A binder that settles on a row of β-strands must deal with exposed side chains of very different chemistry. At this site on a DUF1818 domain-containing protein from Synechococcales, acidic groups lie among aromatic and aliphatic ones. Covering the nonpolar surface is favorable, but any carboxylate deprived of water needs a new partner. The binder here is a 117-residue nanobody (VHH). All structures are computer models, and every effect on binding is predicted from them rather than measured.

Target sequence: MIQQEGPGWRLARDLRRNGFPFLIGGEFWAVELTEMEAKGLHALLIGLDQQHKLIRDQLMEEESITLELDQQEWWGCLEGTRDRWGLQVVLQGNGMQRRGLEGSWPPPAAQAFLAALRTVWD

Starting nanobody: QVQLVESGGGLVQSGDSLRLSCTASGRYVRYMIMGWYRQAPGKRRELVADITALGRTNYADSVKGRFTISRDNTKDTVYLQMNSLKPEDTAVYYCNARRKFGPEEYWGKGTQVTVSS

In silico complex, binder last:
């Protein structure tokens, strides 16, 4: 069982939970994810972080950014300023096995959540 | 860039219904928070209703129970169904699209709704 949290974010992995081993959340919301949903979210957020890193040094501190990415059935958006940004994610439901969900993390919870997610399979 | 085009305004009588439509164009517009604002003469623009990508809604107290916002992401269109209209609902109605954390916000040109006694 792995459980990490901080102001405005939560992440847990518990293999005893049948079918939905992951929990993600913010200050007032939480959702359970399957392994595959969590892997998709991880790929999405890593992709957004990589795009941000590619342009970060070209931005003035106050410049606004909006980076968006589709990854499988996830959409995600990194938005804010060079070093202070939030994350928004949407998972499209398929009407059969997966419901849709929305989640968001304001700064600095977004950065902390991403850091925790990078290591949740270690 | 996002462009928003409203339609469906007009002149109606108190108690009537009217449906506004707003068609959006732009990449990823289906994930934006979309909504309706209104501005009566001499008053500030105020939120009427908004709706998230997956359909969570929020309404001004003055319109709860009478107005319904919905969206059809296959057409990139948001609707405002306005029932039991009152003279106090007379205003220019503006479509709005915004992101949750960034400063990006887009407005339509507005459509006039006039409710006579």
């Amino acid at each position: 069982m792995i459980q990490q949290e901080g102001p405005g974010w939560r992440l847990a992995r518990d293999l005893r939970r049948n079918g939905f081993p992951f929990l993600i959340g913010g200050e007032f919301w939480a959702v359970e994810l399957t392994e595959m949903e969590a892997k998709g979210l991880h790929a999405l957020l890593i992709g957004l972080d990589q795009q941000h890193k590619l342009i970060r040094d070209q931005l003035m501190e106050e410049e606004s950014i909006t980076l968006e990415l589709d990854q499988q059935e996830w959409w995600g958006c990194l938005e804010g300023t060079r070093d202070r940004w939030g994350l928004q994610v949407v998972l499209q439901g398929n009407g059969m096995q997966r419901r849709g969900l929305e989640g968001s993390w304001p700064p600095p919870a977004a950065q902390a959540f991403l850091a925790a997610l990078r290591t949740v399979w270690d | 860039q996002v462009q928003l085009v409203e339609s469906g305004g007009g002149l109606v009588q108190s108690g009537d219904s009217l449906r506004l439509s707003c068609t959006a164009s732009g990449r990823y517009v289906r994930y934006m928070i979309m909504g309706w604002y209104r501005q009566a003469p001499g008053k500030r623009r105020e939120l009427v209703a908004d709706i998230t990508a997956l359909g969570r809604t929020n309404y001004a107290d003055s319109v709860k129970g009478r107005f319904t916002i919905s969206r059809d992401n296959t057409k990139d269109t948001v609707y405002l169904q306005m029932n039991s209209l009152k003279p106090e609902d007379t205003a220019v109605y503006y479509c709005n699209a915004r992101r949750k954390f960034g400063p990006e916000e887009y407005w339509g040109k507005g459509t006039q709704v006039t409710v006579s006694s």

Residues are numbered sequentially along each chain, not by an antibody convention. In the starting model, CDR1 lays Y28 against target E68, D70 and W75, and Y31 against target W75 and V90. In CDR2, T52 hydrogen-bonds to target E102, and L54 covers the neighboring surface. CDR3 reaches the target through R99, K100, F101 and P103.

Every mutation is made in the nanobody. Each variant is built from, and compared with, the reference: the best design up to that point, initially the starting sequence.

## Variant 1: R99K

Variant R99K is predicted to enhance affinity. Arginine forms a salt bridge with target E68 and lies against both E68 and E79. Lysine keeps the salt bridge and the E79 contact, with less packing against E68. Its compact charged tip may suit this acidic patch better, although the contacts alone do not explain the gain. R99K enters the reference.

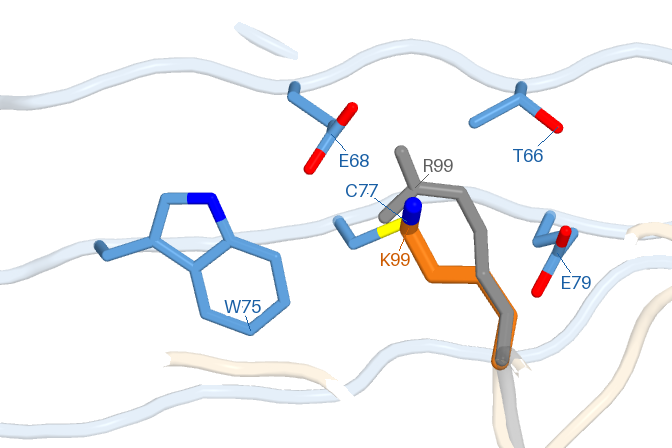
R99K near target E68, C77 and E79, with the old side chain in gray, the new one in orange and target residues in blue. Throughout, dashed lines are the polar contacts of just the one model drawn; some don't hold up in repeat predictions, and the text doesn't count them.

## Variant 2: F101W

In predicted binding, F101W underperforms the reference. Phenylalanine rests against target G86, L87, S104, W105 and P106. Tryptophan keeps these neighbors, touches target E79, and adds hydrogen bonds from its backbone to E79 and from its side chain to the backbone of L87. The contacts give no reason for the decline, so a fuller interface need not be a better one. F101 stays.

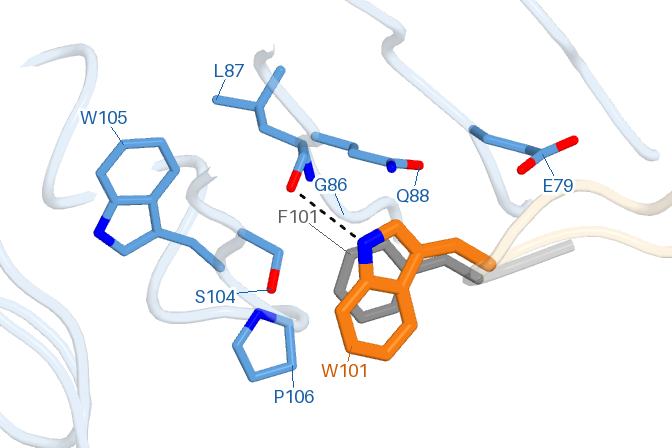
F101W beside target E79, L87, W105 and P106.

## Variant 3: Y28A+L54P

Swap in Y28A+L54P and the nanobody is expected to bind far more weakly. No reliable bound arrangement emerges. Alanine removes the ring that meets target E68 and W75. Proline replaces a leucine that covers target V90, G100, L101 and E102, and it also restricts the CDR2 backbone. Either mutation could be responsible, and neither is kept.

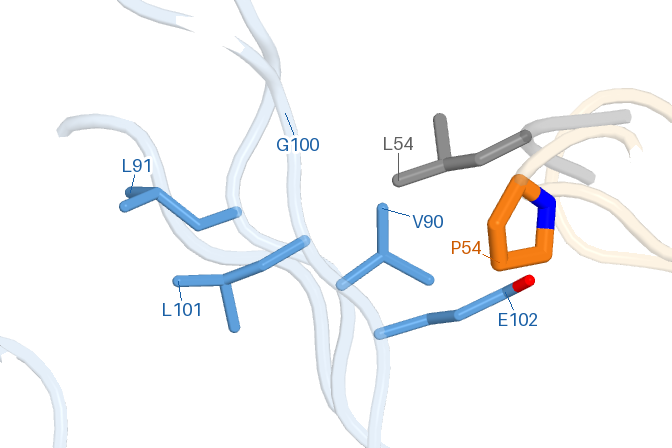
L54P, overlaid on the reference pose, near target V90, L101 and E102.

## Variant 4: R98K+P103R

The modelled interface of R98K+P103R is likely better than that of the reference. Position 98 makes no persistent target contact with either side chain. At 103, proline merely rests against target S64, whereas arginine hydrogen-bonds to S64, lies along target E79 and G80, and bonds to E79 through its backbone. Meanwhile, binder F101 loses touch with target L87, S104 and W105.

Replacing proline frees a backbone NH and makes position 103 the more plausible source of the gain, but the mutations are not tested apart. Both are carried forward.

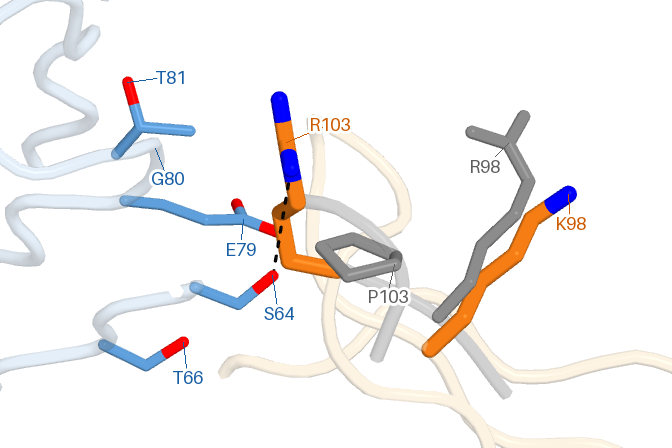
R98K+P103R, with target S64, T66, E79 and G80.

## Variant 5: Y31H

Variant Y31H is predicted to lower affinity sharply, and its position on the target becomes uncertain. Tyrosine lies against target W75 and V90, a nonpolar surface well suited to a broad ring. Histidine is also aromatic, but it is smaller and more polar and may cover that surface poorly. Y31 is retained.

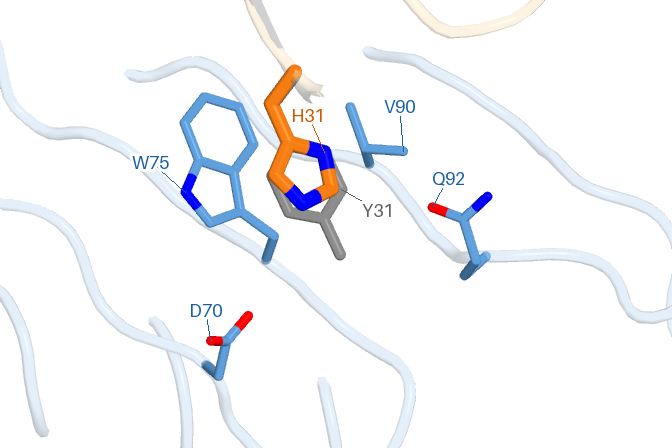
Y31H beside target W75, V90 and Q92.

## Variant 6: Y31S

Computed binding for Y31S falls far short of the reference, again without a dependable pose. Serine keeps a hydroxyl but holds it close to the backbone, with no ring to span target W75 and V90. A hydroxyl alone appears to be no substitute for tyrosine, and the reference is unchanged.

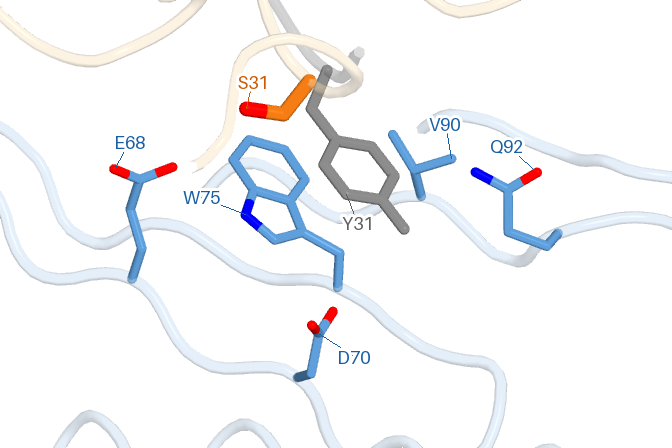
Y31S, overlaid on the reference pose, near target W75 and V90.

## Variant 7: K99F+K100R

With K99F+K100R in place, the nanobody becomes a much weaker predicted binder that cannot be placed with confidence. In the reference, K99 pairs with target E68 and touches C77 and E79, while K100 lies against target Q88 and S104. Phenylalanine cannot form the salt bridge, and arginine brings a broader tip to position 100. The lost charge is a reasonable suspect, but the effects cannot be separated. Both lysines stay.

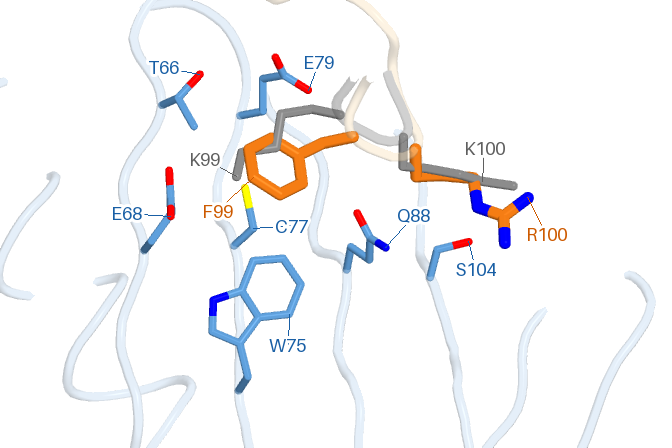
K99F+K100R among target E68, E79, Q88 and S104.

## Variant 8: Y28P

For Y28P, the predicted interface is likely far worse than the reference's, and no convincing complex forms. Tyrosine extends across target E68, D70 and W75. Proline lacks that reach and may also bend CDR1 out of shape. Because this mutation stands alone, it shows that position 28 is sensitive in its own right. It is discarded.

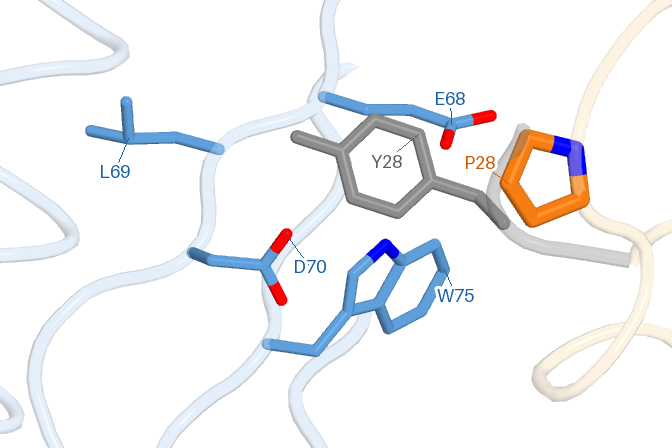
Y28P beside target E68, D70 and W75.

## Variant 9: F101L

Variant F101L is expected to reduce affinity greatly, leaving the binding mode unresolved. In the current reference, phenylalanine touches target E79, G86 and P106, and its backbone hydrogen-bonds to E79. Leucine is hydrophobic too, but branched instead of flat. Since tryptophan also fares worse, the site seems to select for the size and shape of a phenyl ring. F101 is kept.

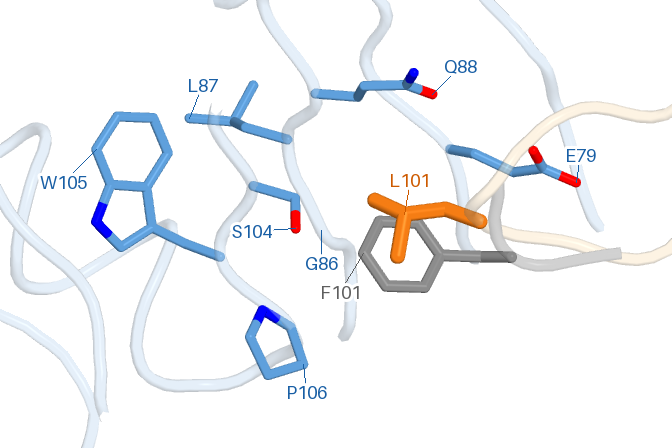
F101L near target E79, G86 and P106.

## Variant 10: Y31W+R103N

The Y31W+R103N variant trails the reference by a wide margin in predicted binding and has no trustworthy pose. Tryptophan puts a larger ring where tyrosine meets target W75 and V90. Asparagine replaces an arginine that hydrogen-bonds to target S64 and lies along E79 and G80. The earlier results at position 31 cast suspicion on tryptophan, but asparagine may contribute. Neither is adopted.

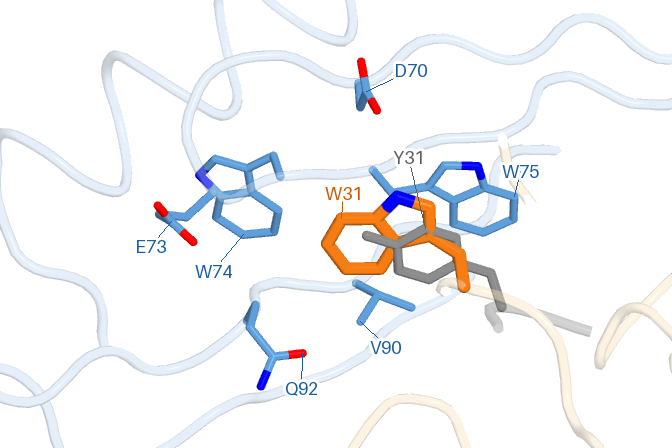
Y31W beside target D70, W75, V90 and Q92.

## Variant 11: L54D

Introduce L54D and the nanobody is predicted to bind much more weakly, with no well-defined placement. Leucine covers target V90, G100, L101 and E102, and its backbone hydrogen-bonds to E102. Aspartate is similar in shape, but it would put a carboxylate against nonpolar surface and near another acid. Both lost hydrophobic contact and repulsion are plausible costs. L54 stays.

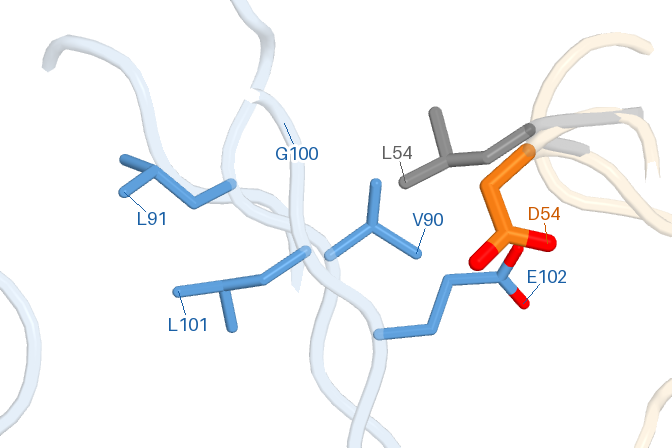
L54D, overlaid on the reference pose, near target V90, L101 and E102.

## Variant 12: L54F+K100H

The computed interface of L54F+K100H is likely much poorer than that of the reference, and its geometry is uncertain. Phenylalanine preserves the hydrophobicity of position 54 but may be too bulky beside target V90 and L101. Histidine replaces the long, charged lysine that reaches target Q88 and S104 with a shorter, mostly neutral ring. The loss cannot be assigned to either mutation, and both are dropped.

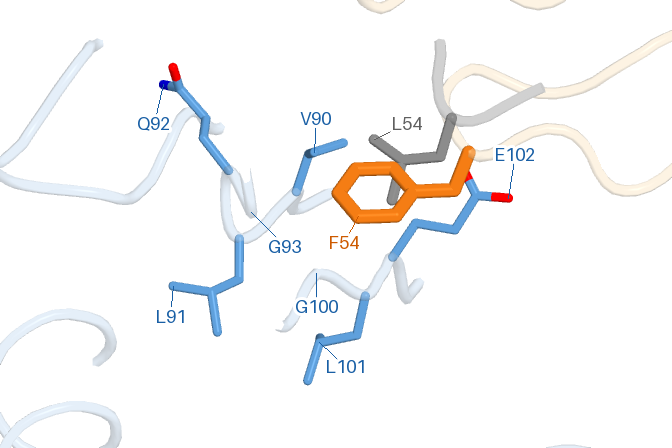
L54F beside target V90, G100, L101 and E102.

## Variant 13: R103S

Variant R103S is predicted to raise affinity. Serine gives up arginine's contacts with target S64 and G80, but it keeps the backbone hydrogen bond to target E79 and adds side-chain hydrogen bonds to T66 and E79.

The rest of CDR3 adjusts. Binder K100 gains a backbone hydrogen bond to target E79, and binder F101 regains target S104 and W105. Binder E104 no longer sits close to the like charge of target E68, while binder K99 loses packing against E68 and E79 but keeps its salt bridge. A short hydroxyl side chain apparently lets the whole loop seat better. R103S joins the reference.

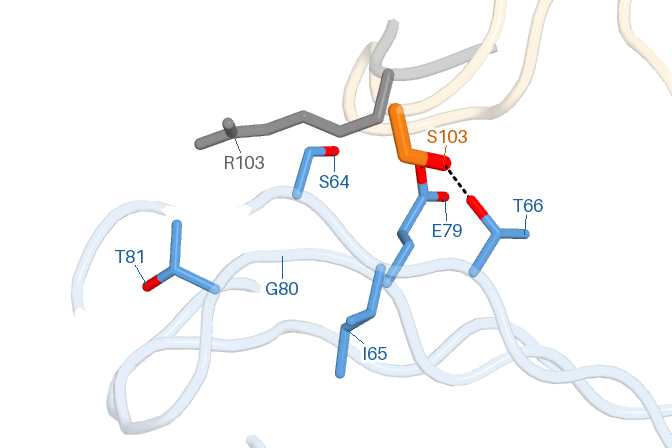
R103S among target S64, T66, E79 and G80.

## Variant 14: Y28F+G102R

Modelled binding of Y28F+G102R is far below that of the reference, and no credible pose is found. Phenylalanine keeps the ring that meets target E68, D70 and W75, but cannot make tyrosine's hydrogen bond to D70. Binder G102 only brushes target E79. Glycine can matter through backbone flexibility, however, so arginine might distort the CDR3 turn despite its complementary charge. Either explanation is possible, and neither mutation is kept.

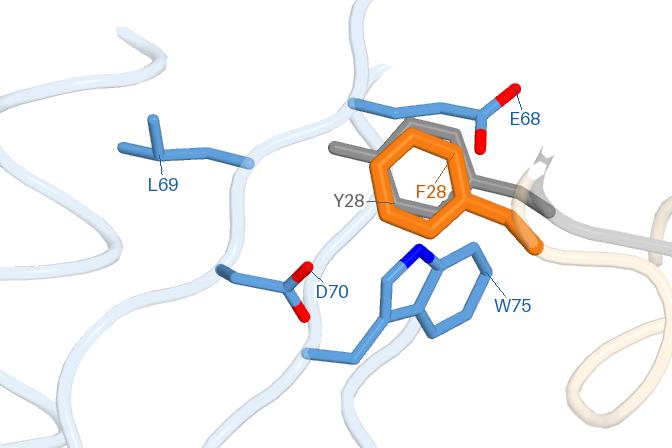
Y28F beside target E68, D70 and W75.

## Variant 15: Y31M

Put Y31M into the nanobody and its expected binding weakens greatly, with no settled position on the target. In this reference, Y31 hydrogen-bonds to target Q92 as well as covering W75 and V90. Methionine supplies nonpolar bulk without a rigid ring or a hydroxyl. Together with histidine and serine, it suggests that the site needs tyrosine's particular combination of shape, reach and polarity. Y31 remains.

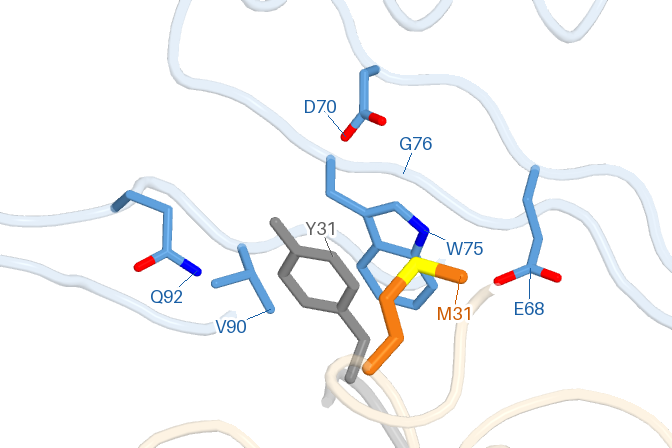
Y31M, overlaid on the reference pose, near target W75, V90 and Q92.

## Variant 16: K99N

For K99N, the modelled interface is likely worse than the reference's. Lysine forms a salt bridge with target E68 and touches C77, whereas the shorter, neutral asparagine contacts only target E79. Binder E104 also comes close to target E68 again. The exchange of an attractive charge pair for a repulsive one probably accounts for the decline. K99 is retained.

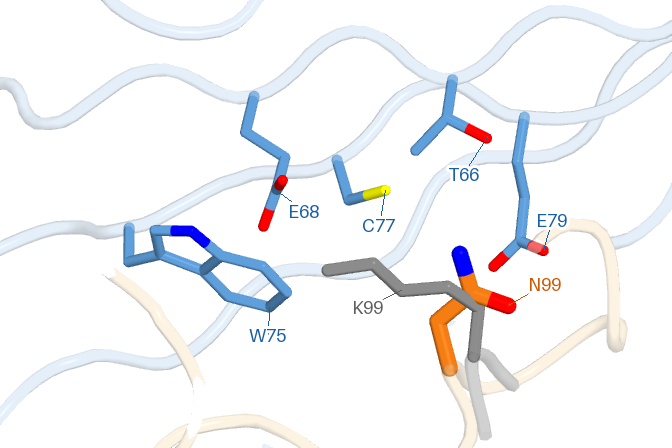
K99N near target E68, C77 and E79.

## Variant 17: Y31T+K99R

Variant Y31T+K99R is predicted to be strongly affinity-lowering and yields no reliable complex. Threonine removes the ring over target W75 and V90 and is probably too short to reach Q92. Arginine preserves the charge facing target E68 and supports a bound pose in the starting design. Y31T is therefore the likelier main cause, although it is not isolated here. Neither mutation is carried forward.

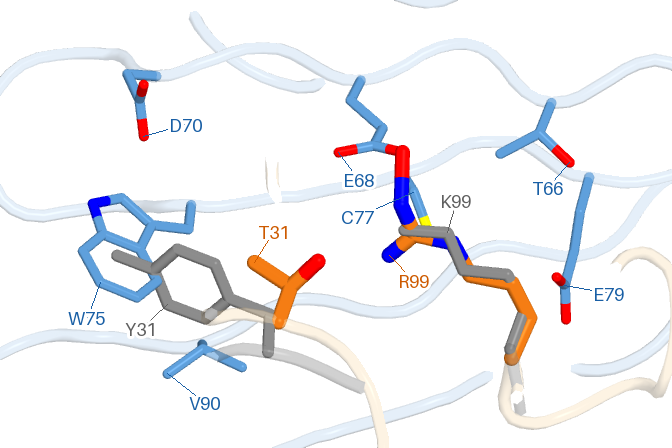
Y31T+K99R among target E68, W75, E79 and V90.

## Variant 18: S103K

In predicted binding, S103K greatly underperforms the reference. Serine hydrogen-bonds to target T66 and E79, whereas lysine only grazes E79. Binder K100 loses its backbone hydrogen bond to E79, and binder E104 loses contact with target T66. New packing between binder K99 and target E68 does not compensate.

Since arginine is accommodated here in variant 4, length or charge alone is an unlikely explanation. What serine and arginine share, and lysine lacks in these models, is hydrogen bonding to the target through both side chain and backbone. S103 stays.

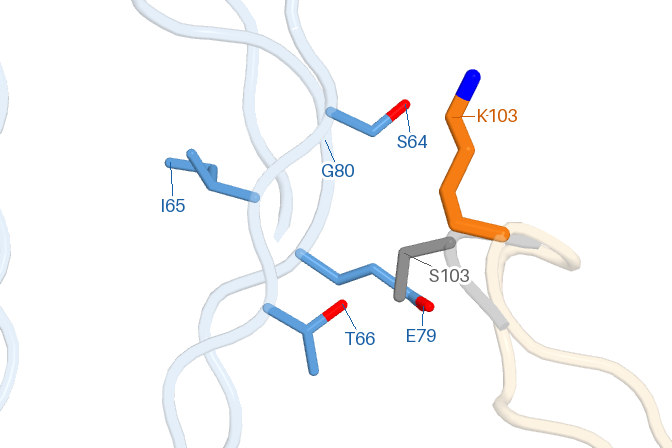
S103K near target S64, T66 and E79.

## The resulting design

The best design overall is variant 13, which differs from the start by R98K+R99K+P103S. Its predicted binding is far better than that of the starting nanobody, and its interface is modelled with moderate confidence.

Final nanobody: QVQLVESGGGLVQSGDSLRLSCTASGRYVRYMIMGWYRQAPGKRRELVADITALGRTNYADSVKGRFTISRDNTKDTVYLQMNSLKPEDTAVYYCNAKKKFGSEEYWGKGTQVTVSS

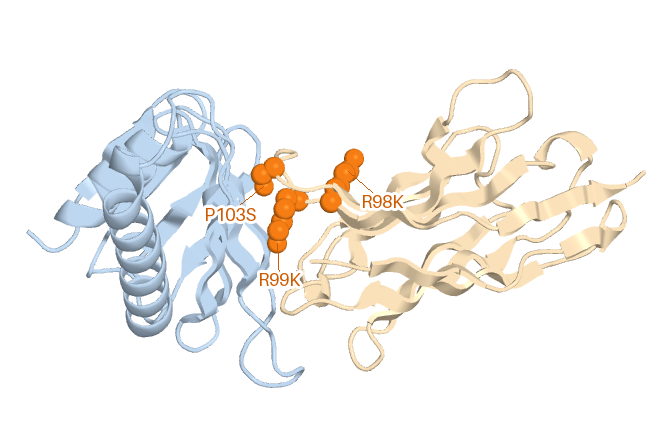
The final complex, with the target in pale blue, the nanobody in pale orange and the side chains that differ from the start as orange spheres.

## What the target asks of a binder

The predictions favor tyrosines at binder positions 28 and 31, with their rings flanking target W75 and their hydroxyls reaching target D70 and Q92. The evidence is strongest at 31, where histidine, serine and methionine each carry a large predicted penalty. In CDR2, they favor leucine at 54 over target V90 and L101. The backbone of L54 and the untested binder T52 both hydrogen-bond to target E102.

In CDR3, the models prefer lysine at 99 to pair with target E68, phenylalanine at 101 against target W105 and P106, and serine at 103 to engage target T66 and E79. Target E79 also bonds to the backbone of binder residues 100, 101 and 103, so the shape of this loop probably matters as much as its side chains. Binder K100 and G102 are sensible to keep, although they are changed only in combinations, and K98 has no demonstrated role.

The predictions argue against proline at 28, an acid at 54, loss of the charge at 99, leucine or tryptophan at 101, and lysine at 103. Although this surface is acidic, they favor positive charge where it forms a well-placed salt bridge, together with closely fitted nonpolar side chains and short polar groups that complete hydrogen bonds.